# Fitting a minibinder to an arginine-rich surface

How does a small protein grip a surface crowded with positive charge? The site on our target, an AraC-type helix-turn-helix protein from Actinomycetes, mixed long, flexible arginines with nonpolar side chains and polar groups. A binder at such a site has to compensate for the water it displaces.

The target sequence: MYRERTSRVPGARVWSSTPAPGPTAGSGGLVLPDGCLDLLWRCEGGEGRLLVAGPDTRAHRADGDGRVRWTGLRFAPGHAPALLGVPAHELRDARVPLEDLWSADRVRRLTSAVALADRPGTALEEIARAAPPPDALTARAARLLADDRRVADVAEDLGVGLRWLHRRSLAAFGYSPQVLARVLRLQRAVRALRAGRSPAEVAAGAGFSDQAPLAREVRAFTGRTPRAFQPSAAKRSTDAPSGSRTTA

The starting binder: MTLKELVEKFIELMKDVETEEEADKLFNLFVEAQEDEDYEFDEDDDENEQENFDYFFKEFDKLYKELRR

Predicted complex (target, then binder):
Amino acid sequence: MYRERTSRVPGARVWSSTPAPGPTAGSGGLVLPDGCLDLLWRCEGGEGRLLVAGPDTRAHRADGDGRVRWTGLRFAPGHAPALLGVPAHELRDARVPLEDLWSADRVRRLTSAVALADRPGTALEEIARAAPPPDALTARAARLLADDRRVADVAEDLGVGLRWLHRRSLAAFGYSPQVLARVLRLQRAVRALRAGRSPAEVAAGAGFSDQAPLAREVRAFTGRTPRAFQPSAAKRSTDAPSGSRTTA
Amino acid sequence: MTLKELVEKFIELMKDVETEEEADKLFNLFVEAQEDEDYEFDEDDDENEQENFDYFFKEFDKLYKELRR
């Protein structure tokens, strides 16, 4: 069962996922690119580990076999690198133990603290309580790229060169600005499809010229057609929640 | 034209660049061309859009280093 709440950590959301019992348990759902990085608590058989998930360029199957419980702190684009101490692109398409980024002694103490906590999500928020927000220019870049703007227009609005914007986007978000914009467009499209809108309506609302480029982009990122995300086409879905971890 | 083909075309154009101003202009032209909806993706290629942008940016950074010496 997937749950999600707002976090006291700015730009973050807390989520948790527990396996469903029965024959479909541990099948793993499809995790979609969402522009986010996550601080994760993975618990299996009473043993917990702290991990970091970087930004994804493609959908992938969730890790787990029906016995793994997840708690995560998901950071909106731009919010994680200063906390983690690395540029976002270095974590692209990766899942790494937190001790790869922070000292082993510190991670052992944090692991113990989370393991003893009644609420792992609150414990993750405590780890991140001192995370600095992104600078104003980076925050504005993320907003403009999310708003389906041409990259050249974003750079002009920000008063920066296109090369600067590209370099900044890799460090702050983990992608080129073009790819971040497309990932965020994918998220809007999938959200609308799951809400029951037709592919024609979704294409128009998400900034596609028609259904064909929508279908092509959905397939490129997810391996699926837009129909696979629609509720009227769903039989018994085997897909996991997206990387954004939206709750039903 | 695919994104990979566009990138390869612009990498070839880098050979004729002699100043930082020309390099900036070429980078801007690449972004404009890439945002033109006339280019297409090759679904059968191992093309990863982000990997193609990474390759272009890496080659472009090399050009800038040579021009600034």

All structures and binding effects here were computed, and none was checked by experiment. Each variant was compared with the parent sequence, the best design up to that point.

## 1. Asn28 to Asp

We began in the binder's second helix, where Asn28, resting against target Leu162, became aspartate. The variant ranked about level with the parent sequence, which stayed in place. Asp28 still touched Leu162, and its new charge found no salt-bridge partner.

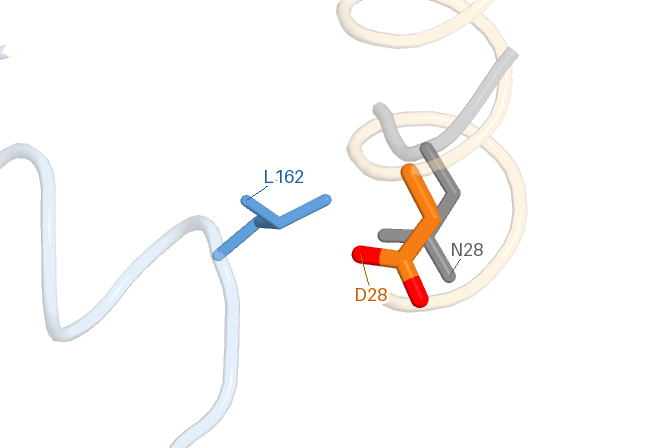
Asn28 to Asp beside target Leu162, with the old side chain gray, the new one orange and the target residue blue. Each close-up shows one of several predicted models, with close polar atoms joined by dashes; only those that persist from model to model count as bonds in the text.

## 2. Phe27 to Leu

Next door, leucine replaced Phe27, whose ring lay against target Leu162, Arg163 and His166. The ranking hardly moved, and phenylalanine stayed. Leu27 no longer reached His166, and binder Phe57 lost contacts too. A new hydrogen bond from binder Asn48 to target Thr57 may have compensated.

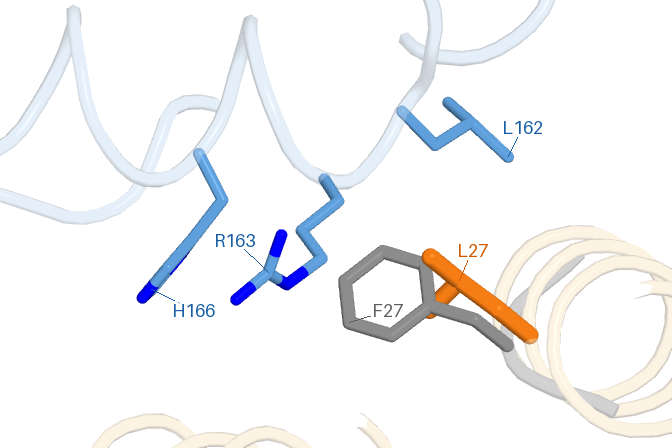
Phe27 to Leu, with target Leu162, Arg163 and His166.

## 3. Gln50 to Leu

In the third helix, Gln50 became leucine. The glutamine had nestled among target Thr57, Arg92, Tyr175, Ser176 and Val179, hydrogen-bonding to both the backbone and side chain of Ser176.

This variant ranked far worse and was dropped. Leu50 touched only Thr57 and Val179. Its shorter, nonpolar side chain could not hydrogen-bond, which probably cost the binder an anchor.

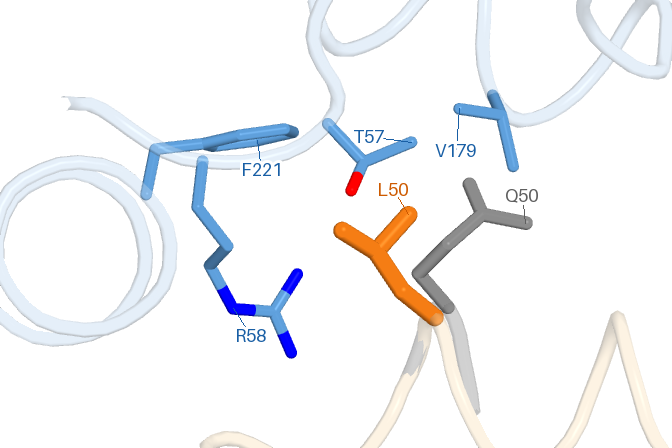
Gln50 to Leu, with the old binder overlaid on the new pose near target Thr57, Arg58, Val179 and Phe221.

## 4. Asn48 to Phe and Phe57 to Gly

Binder Asn48, which grazed target Arg58, became phenylalanine. Binder Phe57, which covered target Arg163, His166, Arg167 and Leu170, became glycine.

The pair ranked far worse, and neither was kept. Phe48 settled against Arg58, but Gly57 merely brushed His166, and binder Gln50 lost touch with target Thr57. Removing a broad ring was a plausible cause, although the substitutions were not separated.

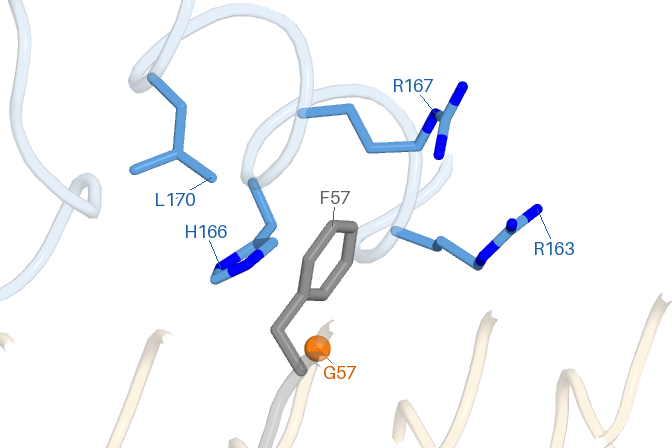
Phe57 to Gly, with target Arg163, His166, Arg167 and Leu170.

## 5. Asp42 to Gly and Phe53 to Tyr

Glycine replaced Asp42, a binder loop residue with no lasting target contact. Tyrosine replaced Phe53, which lay across target Ser176, Gln178 and Val179.

The variant ranked better and became the parent sequence. Tyr53 kept the same neighbors, and Gly42 skimmed target Arg216 and Ala220. Elsewhere, binder Asp24 gained a salt bridge to target Arg163, and binder Asn48 a hydrogen bond to target Thr57. A more flexible loop may have helped the helices settle, but neither substitution could be credited alone.

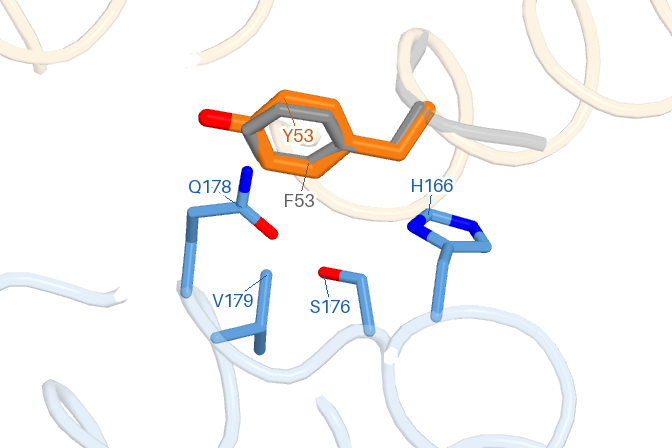
Phe53 to Tyr, with target His166, Ser176, Gln178 and Val179.

## 6. Gln50 to Asn and Tyr64 to Phe

Here Gln50, the partner of target Ser176, became asparagine, while Tyr64, against target Arg163, became phenylalanine.

Ranking far worse, this variant was set aside. Phe64 still met Arg163, but Asn50 left Ser176 and hydrogen-bonded to target Arg182, and the binder shifted. The likely lesson was reach: the same amide, on a chain one carbon shorter, apparently could not span the gap.

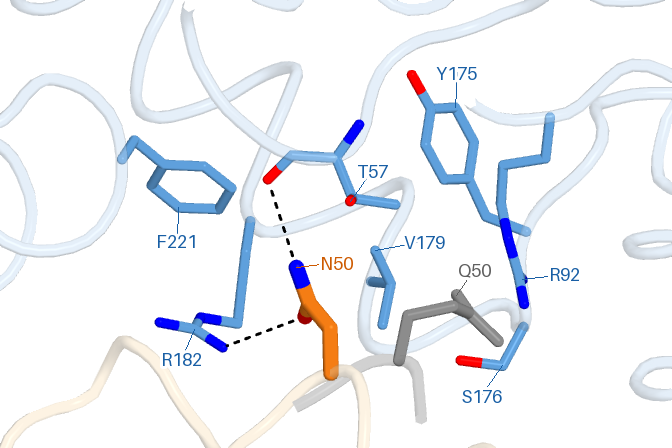
Gln50 to Asn, with target Thr57, Arg92, Tyr175, Ser176, Val179, Arg182 and Phe221.

## 7. Gln50 to Val and Tyr53 to Thr

Valine replaced Gln50 and threonine replaced Tyr53, both of which had contacted target Ser176 and Val179.

The result ranked far worse and was discarded. Val50 touched target Thr57, Arg92 and Val179 without bonding to Ser176, while Thr53 only grazed target His166 and Ser176. Lost hydrogen bonds and lost ring surface probably both mattered, and these beta-branched residues also tend to suit helices poorly.

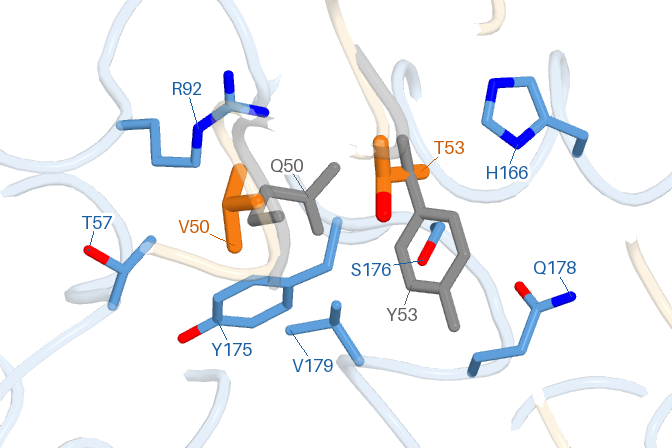
Gln50 to Val and Tyr53 to Thr, with target Thr57, Arg92, His166, Tyr175, Ser176, Gln178 and Val179.

## 8. Gly42 to Tyr and Asp54 to Gln

Gly42, lightly touching target Arg216 and Ala220, became tyrosine. Asp54, salt-bridged to target Arg92, became glutamine.

The parent sequence stood, as this variant ranked far worse. It could not be placed reliably on the target, leaving no contacts to interpret. Neutralizing the aspartate or crowding the loop might have been responsible.

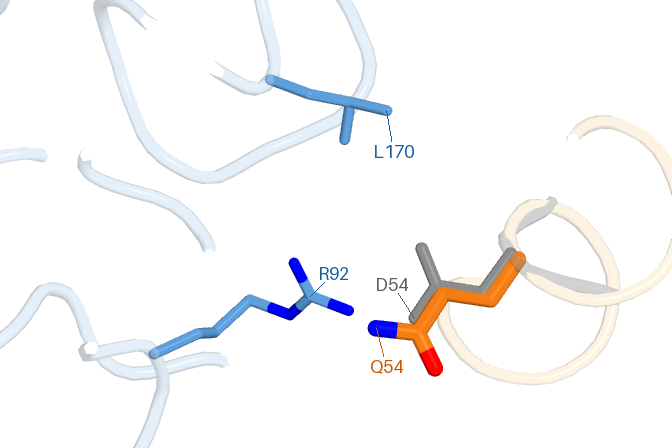
Asp54 to Gln, with the variant superimposed on the earlier pose near target Arg92 and Leu170.

## 9. Asn28 to Asp

Asn28, still beside target Leu162, became aspartate in the updated parent sequence. The ranking was essentially unchanged, and asparagine remained. Asp28 preserved the contact, suggesting that this position cared little about amide versus acid.

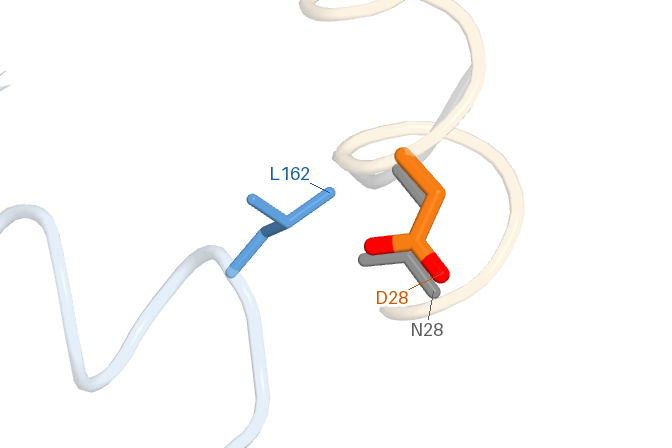
Asn28 to Asp, next to target Leu162.

## 10. Asp46 to Leu and Phe57 to Gly

Leucine replaced Asp46, which scarcely reached target Arg58. Glycine replaced binder Phe57, then lying against target His166, Arg167 and Leu170.

This combination ranked better, and both substitutions were carried forward. Leu46 tucked against target Thr57, Val179, Arg182 and Phe221, and binder Glu47 gained a salt bridge to target Arg58. Gly57 again only brushed His166.

The same glycine had appeared in variant 4, with a different companion and parent sequence. Here, burying leucine plausibly outweighed losing the ring, so the result did not show that glycine itself helped.

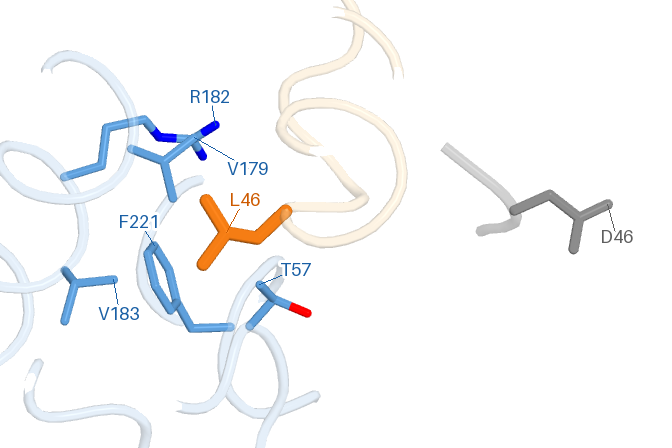
Asp46 to Leu, with the old binder overlaid on the new pose near target Thr57, Val179, Arg182, Val183 and Phe221.

## 11. Phe27 to Leu

Phe27, still touching target Leu162, Arg163 and His166, again became leucine. This time the variant ranked worse, and the ring stayed. Leu27 missed His166 as before, while binder Val31 and Glu35 lost contacts with target Val151 and Ala152, respectively. Perhaps, with binder Phe57 gone, this region depended more on the remaining ring.

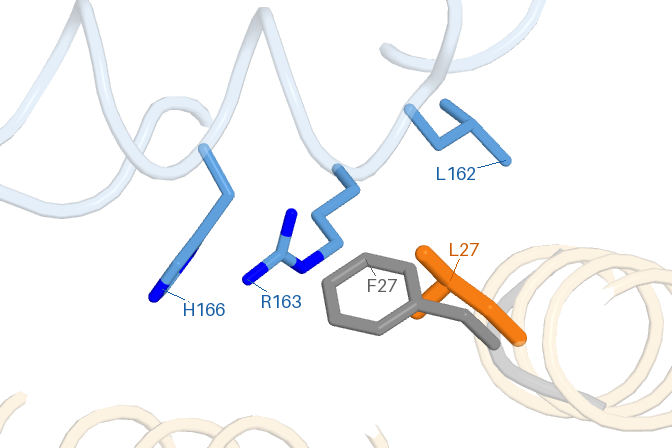
Phe27 to Leu, beside target Leu162, Arg163 and His166.

## 12. Glu32 to Tyr

In the second helix, Glu32, in only glancing contact with target Arg150, became tyrosine. The variant ranked better and took over as the parent sequence.

Tyr32 lay against target Ala152 and Leu162, probably covering nonpolar surface that glutamate had left unused. Salt bridges also appeared from binder Glu35 to target Arg150 and from binder Asp38 to target Arg182.

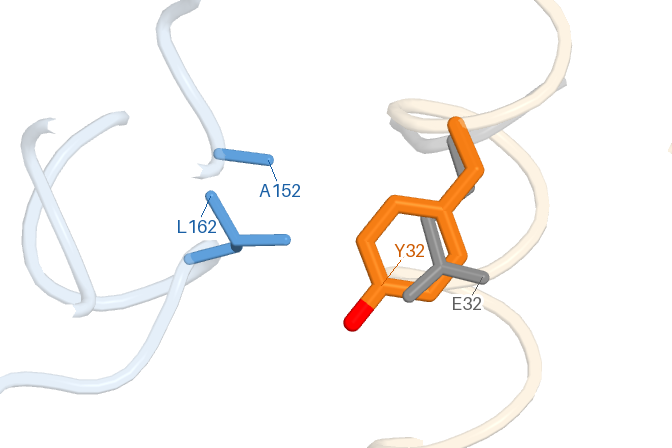
Glu32 to Tyr, with target Ala152 and Leu162.

## 13. Phe41 to Ile and Asp54 to Phe

Loop residue Phe41, whose backbone hydrogen-bonded to target Arg216, became isoleucine. Asp54, paired with target Arg92, became phenylalanine.

Together they ranked far worse and were rejected. No trustworthy binding arrangement emerged. As in variant 8, the charge at position 54 was gone, which made it a suspect, but each time the loop had changed too.

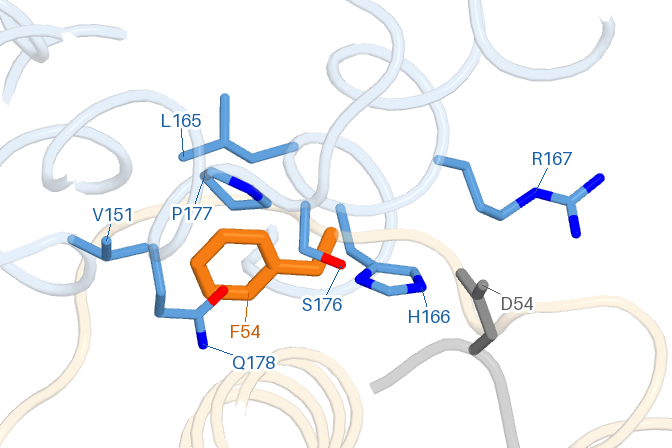
Asp54 to Phe, with the variant superimposed on the earlier pose and target Val151, Leu165, His166, Arg167, Ser176, Pro177 and Gln178 drawn.

## 14. Glu35 to Arg and Glu43 to Arg

Both glutamates became arginine. Glu35 had paired with target Arg150 and hydrogen-bonded to the target backbone at Val151 and Ala152. Glu43 had paired with target Arg219.

The variant ranked far worse and went no further. Arg35 faced the like charge of Arg150, Arg43 found no stable partner, and the binder moved. Exchanging attraction for repulsion was the likely cause.

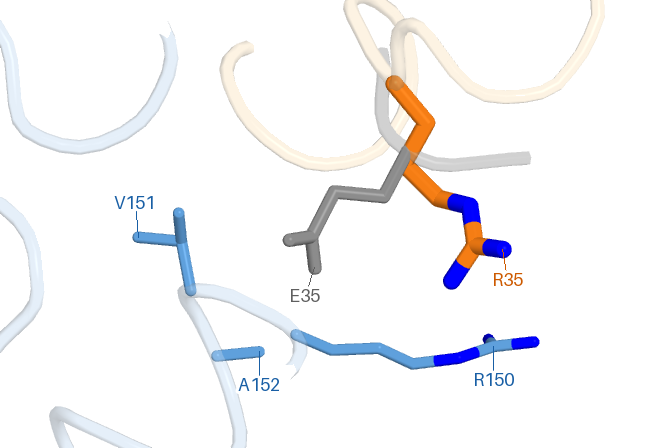
Glu35 to Arg, with target Arg150, Val151 and Ala152.

## 15. Glu47 to Phe and Glu49 to Pro

Phenylalanine replaced Glu47, which touched target Ala220 and hydrogen-bonded through its backbone to target Arg58. Proline replaced Glu49, which touched target Val179 and formed a salt bridge with target Arg182.

The pair ranked far worse and was not kept. Both new residues made only faint contacts, and binder Asp38 and Leu46 also lost hold of Arg182. Besides the loss of negative charge, proline may have distorted the helix.

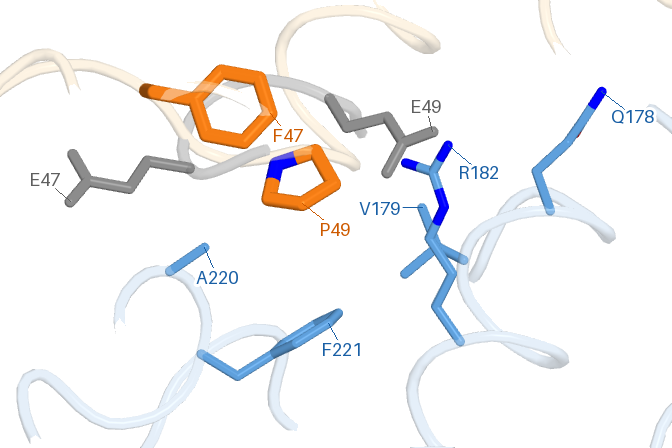
Glu47 to Phe and Glu49 to Pro, with target Gln178, Val179, Arg182, Ala220 and Phe221.

## What the predictions favored

The best design overall was variant 12, which ranked far better than the start in predicted binding and had a confidently modeled interface. It carried Glu32 to Tyr, Asp42 to Gly, Asp46 to Leu, Phe53 to Tyr and Phe57 to Gly.

Its sequence: MTLKELVEKFIELMKDVETEEEADKLFNLFVYAQEDEDYEFGEDDLENEQENYDYFGKEFDKLYKELRR

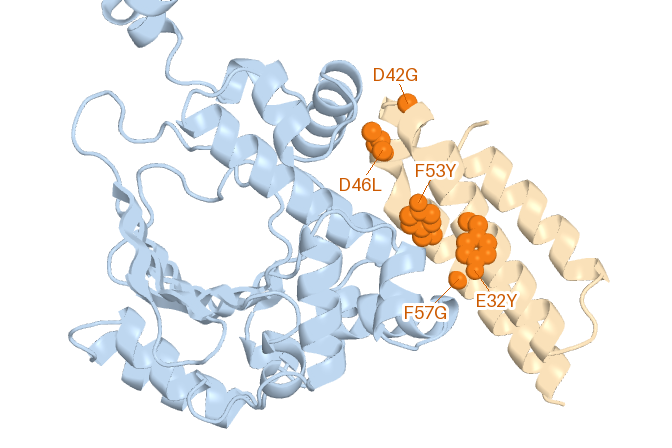
The whole final complex, with the target pale blue, the binder pale orange and side chains that differ from the start as orange spheres.

So what did this target want? First, the predictions favored glutamine at binder position 50, an amide long enough to reach target Ser176. Second, they favored nonpolar coverage: aromatic rings at binder positions 27, 32 and 53, and leucine at 46, although only 27 and 32 were tested alone. Third, they favored acids facing the target's arginines, with binder Glu35 at Arg150, Glu43 at Arg219, Glu49 at Arg182 and Asp54 at Arg92, all inferred from paired substitutions.

Binder position 28 accepted an amide or an acid, and the ring at 57 could be spared in a design carrying Leu46. The predictions argued against shortening Gln50, removing or reversing those acidic charges and, more tentatively, crowding the loop at position 42 or putting proline in the third helix.